# Fitting a nanobody to an acidic face of PurS

How does a binder grip a surface that mixes negative charge with grease? This site on PurS, a phosphoribosylformylglycinamidine synthase subunit from Microbacteriaceae, spreads both across a helix, a strand and a long loop. Hydrophobic side chains gain from burial, while carboxylates give up water reluctantly unless offered polar partners.

Target: MPTIVVQVMPKEELLDPQGKAVAGALARLGKSHFGDVRVGKRFEITTDREVSAELMEEVTGIADELLANGVIEDVISISVQGVELTDLEDDDESSIPLDTNEIPLTLPEGD

Starting nanobody: DVQLQASGGGSVQAGGSLRLSCVASQNSFRFMDMGWYRQVPGSQRERVALIKNGRTDYAGSVEGRFTISRDNAKNSIYLQMNNLKPEDSAVYYCRARQLDNYWGQGTQVTVSS

Folding the sequences together gives this model.
């Protein structure tokens, strides 16, 4: 069963009391070489559905409506656990066009 | 399926500026890695600019002249192209990467001497 990961952080401009408390505790332990600490939420959502662009759009709606309070928080990322998505940079060097008619036949030359 | 629509191309004299736009159909766009590519007829498509995890990267030939940016509220990325040169003439494509590769239809940029 695929797992979709949603990460939510407090808006950068807002106070994060939990992060401030952790940074203060670090300073009291003599670890002042660590600066700011920010604390967020990680959601791990399991599904019996096959992962698709449609599913990712549905999860985006869930994240925006249920997982983050849009006044004080931002959804930072949505990803699939254990599946490494293709890197844009790496794909350019190794990509081979499949038989598709939706774009011009030639793709950027890999380095 | 994610659909991308590129626009903002046109004709400009060397030294001029253009701003390209690419609009995505889905709100999940804001979590995708994005880029701009260009192609001259008879050549392979080349990478121009990437935006990935808040990080940007540029081809050496455009560094300092082109700027990629993202507006998640409008599901859009942009390519600001300054100090354009005749060798920048091409069809420009936007690309999104998430589960798969998604390409826009392209927009023509023509820079005359």
């Amino acid at each position: 069963m695929p797992t979709i990961v949603v990460q939510v952080m407090p808006k950068e401009e807002l106070l994060d009391p939990q992060g401030k408390a952790v940074a203060g505790a670090l300073a009291r332990l003599g670890k002042s070489h660590f600066g700011d600490v920010r604390v967020g939420k990680r959601f791990e959502i399991t599904t019996d559905r096959e992962v698709s662009a449609e599913l990712m759009e549905e999860v985006t709606g869930i994240a925006d409506e249920l997982l983050a309070n849009g006044v004080i928080e931002d959804v930072i990322s949505i990803s699939v656990q254990g599946v490494e998505l293709t890197d844009l940079e790496d794909d350019d060097e190794s990509s081979i066009p499949l038989d598709t008619n939706e774009i011009p036949l030639t793709l950027p030359e890999g380095d | 399926d994610v659909q991308l629509q590129a626009s903002g191309g046109g004709s400009v004299q060397a030294g001029g500026s253009l701003r390209l736009s690419c609009v995505a159909s889905q709100n999940s766009f804001r979590f995708m890695d994005m880029g701009w590519y260009r192609q001259v007829p008879g050549s392979q498509r080349e990478r121009v600019a990437l935006i990935k995890n808040g990080r940007t990267d540029y081809a050496g030939s455009v560094e300092g002249r082109f700027t990629i940016s993202r507006d998640n509220a409008k599901n859009s990325i942009y390519l600001q192209m300054n100090n354009l040169k005749p060798e920048d003439s091409a069809v420009y494509y936007c690309r999104a990467r998430q589960l798969d590769n998604y390409w826009g239809q392209g927009t023509q940029v023509t820079v005359s001497s």

All structures and binding outcomes here are computed, not measured. Each step is compared with the template, the best design so far. Numbering runs sequentially along each chain, without an antibody scheme.

## The charged contacts of the CDRs

Step 1. What does Arg30Asn + Arg97Lys + Leu99Val do to the nanobody?

Result: Predicted affinity decreases, and no reliable pose emerges. In the template, Arg30 pairs with target Asp64, Arg97 with target Asp91, and Leu99 rests on target Val51 and Met56. Lost charge or shorter reach could be responsible.

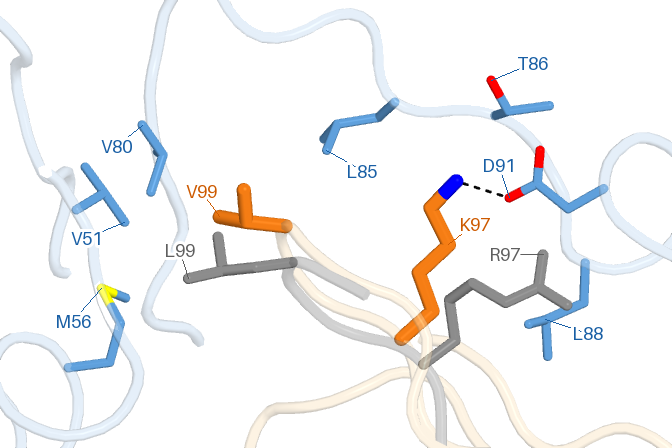
Arg97Lys and Leu99Val near target Met56, Leu88 and Asp91, with old side chains gray, new ones orange and target residues blue. Dashes in these pictures mark polar contacts in a single prediction; only those that persist from model to model count as bonds in the text.

Step 2. How does Lys52Asn + Arg97Leu fare?

Result: The variant scores below the template, without a trustworthy pose. Lys52 in CDR2 and Arg97 in CDR3 had salt bridges to target Asp87 and Asp91. Neutral replacements cannot make these, though neither is individually to blame on this evidence.

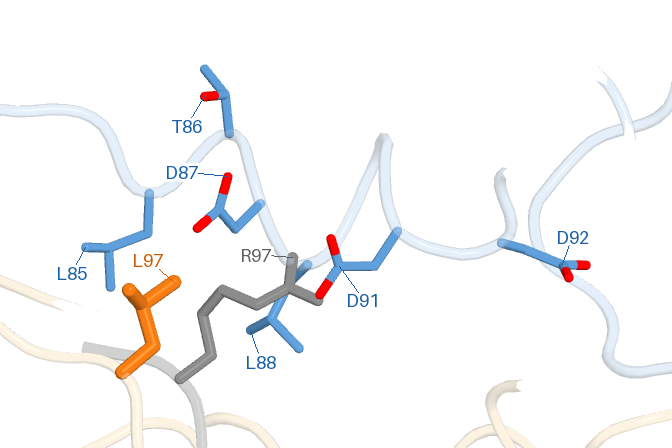
Arg97Leu near target Thr86, Leu88 and Asp91.

Step 3. What about Arg55Leu in CDR2?

Result: It is predicted to be harmless but no gain, so the template stays. Arg55 only grazes target Glu89, and leucine finds no lasting partner. The pose moves and sheds packing on target Leu88 at no evident cost.

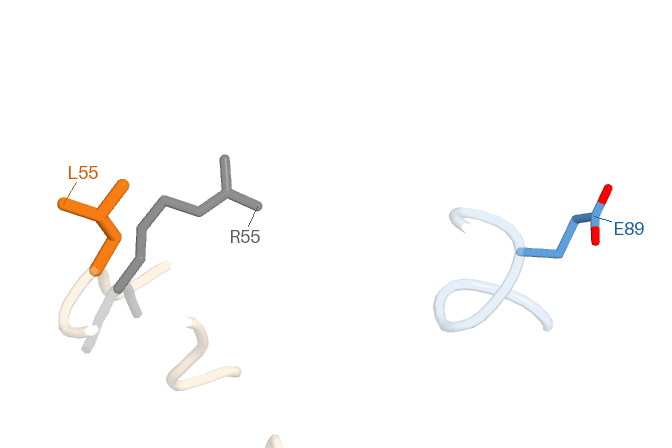
Arg55Leu beside target Glu89.

Step 4. What follows from Lys52Ile + Asn101Tyr?

Result: This is a poorer predicted binder, with an uncertain pose. Isoleucine cannot keep the salt bridge to target Asp87, and tyrosine adds bulk where the binder's Asn101 had no stable contact. Either could matter.

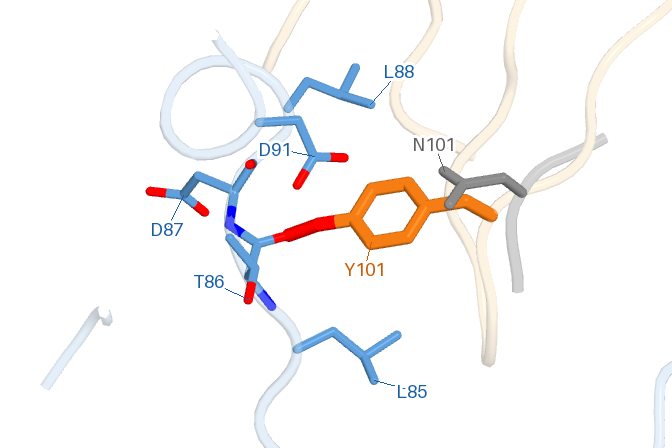
Asn101Tyr with target Leu85, Thr86 and Leu88.

## CDR1 and CDR3 against the helix and strand

Step 5. How does the interface take Asn27Tyr + Arg30Tyr + Leu50Tyr?

Result: The modelled interface deteriorates, leaving no dependable pose. Asn27 had a backbone hydrogen bond to target Glu57, Arg30 paired with target Asp64, and Leu50 touched target Leu88. The rings may crowd these spots, and the charge pair is forfeited.

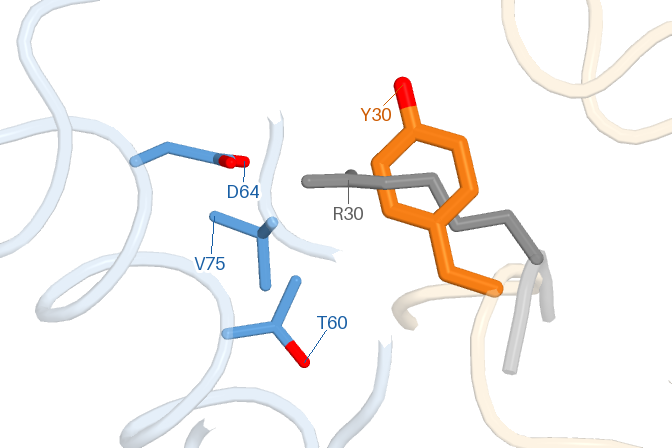
Arg30Tyr, overlaid on the earlier pose, near target Thr60 and Asp64.

Step 6. What comes of Phe31Met + Asp33Leu + Asn101Ser?

Result: The combination is predicted to be harmful, and its pose is unresolved. Phe31 lies along the target strand from Val75 to Ile78, where flexible methionine may substitute poorly. Asp33, which meets target Leu88, and the unengaged binder Asn101 also change, clouding the cause.

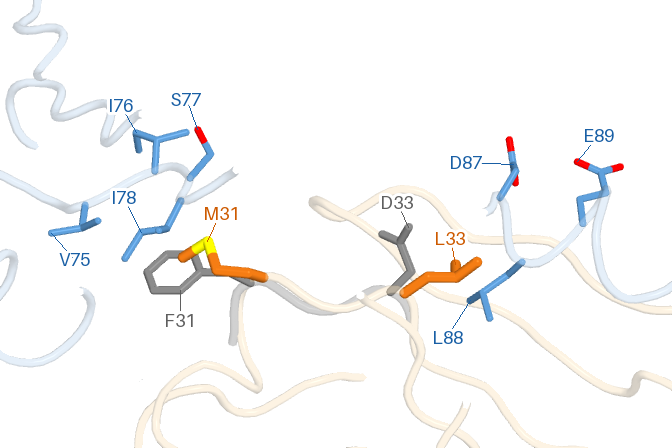
Phe31Met and Asp33Leu, overlaid on the earlier pose, near target Val75 to Ile78 and Leu88.

Step 7. Where does Ser28Trp + Asp57Ser + Asp100Phe lead?

Result: Predicted affinity increases, and this becomes the template. Trp28 gives up serine's side-chain hydrogen bond to target Glu57, keeps the backbone one, and covers target Ala53 and Met56. Phe100 reaches target Ser52, Ala53 and Glu102, where aspartate had no steady partner, while Ser57 only brushes target Glu89. The pose shifts. Added burial and less negative charge plausibly share the credit.

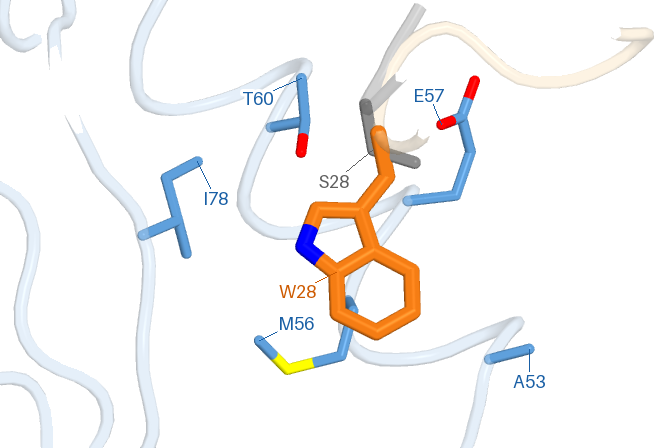
Ser28Trp near target Ala53, Met56 and Glu57.

Step 8. What is the effect of Phe31Trp + Leu99Ile?

Result: The pair scores below the template. Trp31 keeps the strand contacts and hydrogen-bonds to target Thr60, while Ile99 trades target Val83 for Ser79. But the binder shifts, losing packing on target Glu57 and Leu88, which may outweigh the local gain.

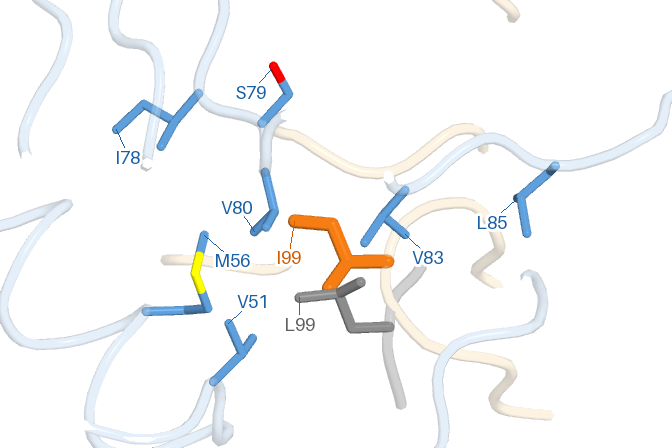
Leu99Ile among target Met56, Ser79, Val80 and Val83.

Step 9. How does Met34Val + Phe100Trp compare?

Result: The modelled interface improves, and both replacements are kept. Trp100 settles on target Val51 and Ser52, leaving Ala53 and Glu102. Val34 drops methionine's faint contact with target Leu88, and binder Asp1 gains a backbone hydrogen bond to target Glu54. The larger ring may suit this spot, but it is not tested alone.

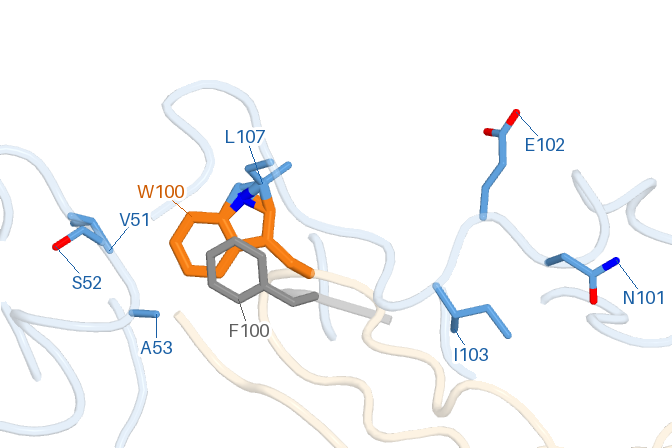
Phe100Trp near target Val51, Ser52 and Ala53.

Step 10. What happens with Phe31Ile?

Result: Predicted affinity decreases sharply. Phenylalanine spans target Thr60 and Val75 to Ile78, whereas isoleucine reaches only Ile78 and the pose shifts. Hydrophobicity alone seems insufficient without the breadth of a ring.

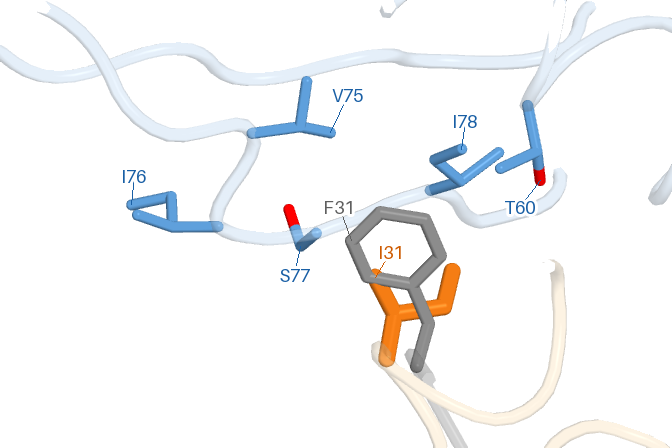
Phe31Ile against target Thr60 and Val75 to Ile78.

## The edges of the hydrophobic patch

Step 11. What does Gln26His + Asn101Thr bring?

Result: It is a better predicted binder and takes over as template. His26 keeps glutamine's contact with target Glu57 and adds Ala53, while Thr101 stays marginal. Binder Arg97 comes off target Leu88. Histidine's extra packing is a plausible, unisolated explanation.

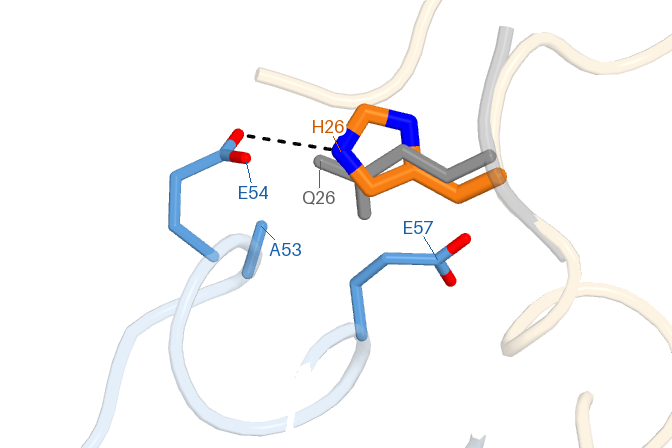
Gln26His beside target Ala53 and Glu57.

Step 12. What becomes of Arg30Ile + Leu99Arg + Tyr102Phe?

Result: The design scores far below the template and has no credible pose. It removes the salt bridge to target Asp64 and puts a charge where Leu99 meets the target's nonpolar Met56 and Val80. Both look costly, whereas Tyr102 had little contact to lose.

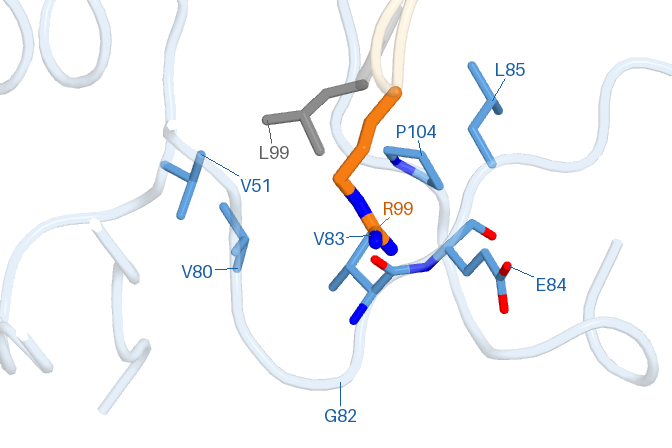
Leu99Arg, overlaid on the earlier pose, near target Val51, Val80 and Val83.

Step 13. And Lys52Phe + Leu99Met + Tyr102Ala?

Result: The modelled interface deteriorates badly. Lys52, by now paired with target Asp90, gives way to a ring touching target Leu107. Met99 keeps leucine's partners and adds target Val83, Ala102 touches nothing steadily, and Trp28 slips off target Ala53 as the pose shifts. These contacts do not readily explain so large a fall.

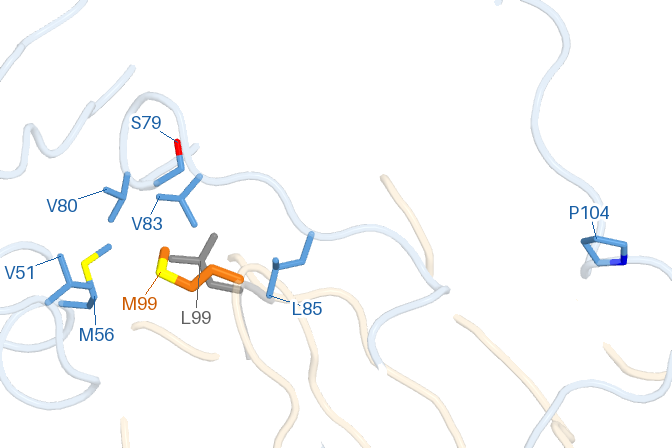
Leu99Met among target Met56, Val80 and Val83.

Step 14. What does Trp28Tyr + Arg97Tyr change?

Result: The pair is predicted to be harmful. Tyr28 leaves target Ala53 and hydrogen-bonds to the backbone of target Ile78. Tyr97 leans on target Leu88, where arginine had become loosely engaged. The pose shifts and Lys52 loses target Asp90, but no single cause stands out.

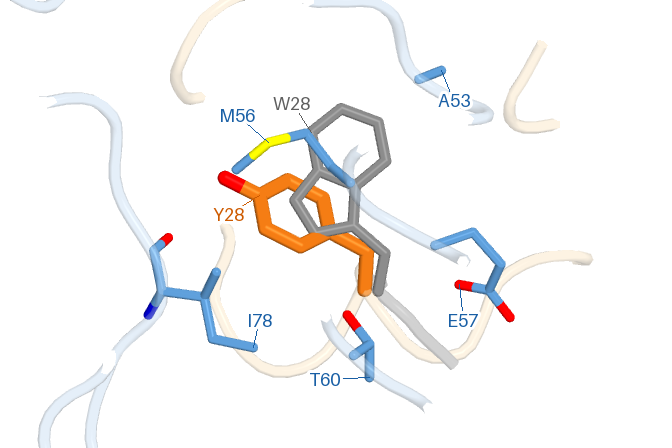
Trp28Tyr near target Ala53, Met56 and Ile78.

## The acidic loop and helix

Step 15. What does Lys52Thr do alone?

Result: Predicted affinity is essentially unchanged, and the template stays. Threonine loses the salt bridge to target Asp90 and gains no stable contact as the pose adjusts. That bridge appears dispensable, so its loss is a doubtful explanation for steps 13 and 14.

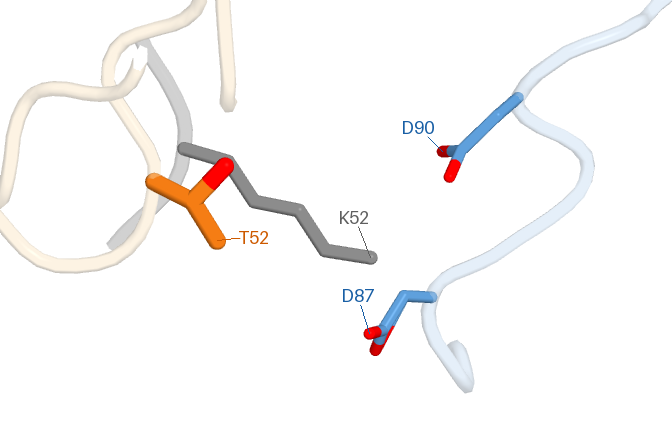
Lys52Thr near target Asp87 and Asp90.

Step 16. How about Arg97Asp?

Result: The replacement is predicted to be helpful and is carried forward. Arginine only skimmed target Thr86 and Glu89, but aspartate hydrogen-bonds to Thr86 and nestles against Leu88. In the shifted pose, binder Asp33 and Tyr37 engage target Leu88 and binder Arg47 meets target Glu89, though Lys52 loses target Asp90. A short hydrogen-bond acceptor apparently fits well enough to offset the nearby negative charge.

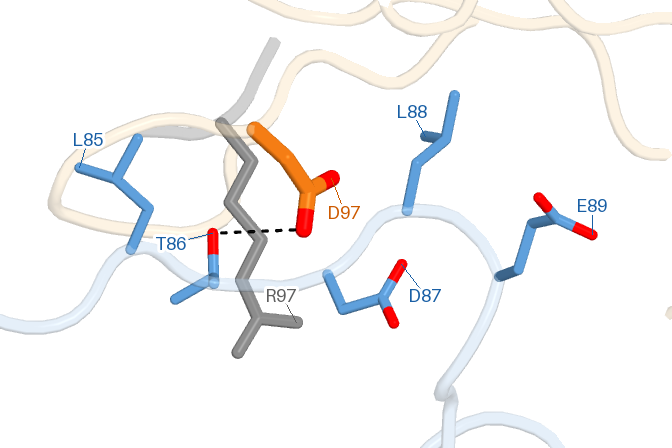
Arg97Asp beside target Thr86, Leu88 and Glu89.

Step 17. What follows Arg30Leu + Gly35Met?

Result: This is a much poorer predicted binder, lacking a reliable pose. Leucine cannot pair with target Asp64, and methionine may crowd target Leu88, which Gly35 just brushes.

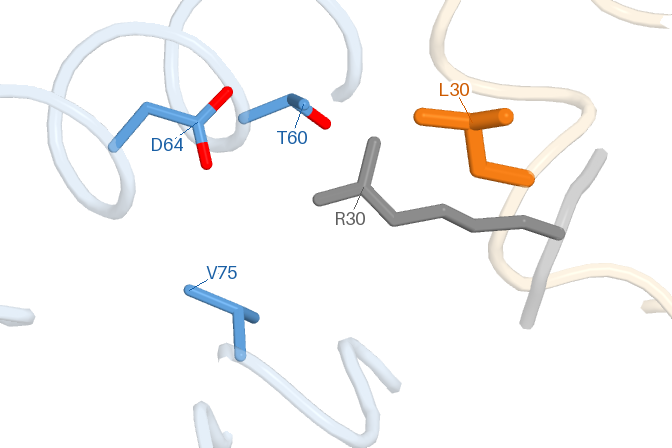
Arg30Leu near target Thr60, Asp64 and Val75.

## What this target wants

The best design comes from step 16 and has a confidently modelled interface. Predicted to bind far better than the start, it carries Gln26His + Ser28Trp + Met34Val + Asp57Ser + Arg97Asp + Asp100Trp + Asn101Thr.

Final nanobody: DVQLQASGGGSVQAGGSLRLSCVASHNWFRFMDVGWYRQVPGSQRERVALIKNGRTSYAGSVEGRFTISRDNAKNSIYLQMNNLKPEDSAVYYCRADQLWTYWGQGTQVTVSS

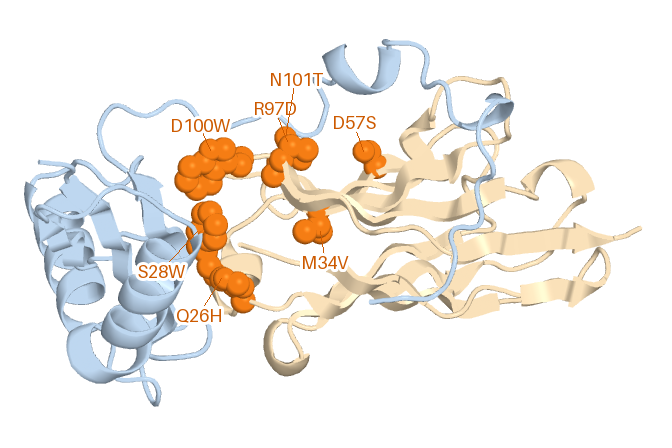
The final complex, with the target pale blue, the binder pale orange and side chains changed from the start as orange spheres.

The predictions favor rings around the start of the target helix: binder His26 and Trp28 over target Ala53, and Trp100 on target Val51 and Ser52, though each arrived alongside other replacements. They favor Phe31 across the target strand and nonpolar Leu99 against target Met56, Val80 and Val83.

Charge seems to count by position. Every variant without Arg30, the partner of target Asp64, loses its pose, albeit always with other changes present. At the target loop, the predictions favor short, polar Asp97 against Thr86, with binder Arg95 still pairing with target Asp91. Lys52 and Arg55 can each be replaced at little predicted cost.

The changes to avoid are trading away the ring at binder position 31 and, less certainly, removing Arg30, putting charge at 99 or adding bulk at 35.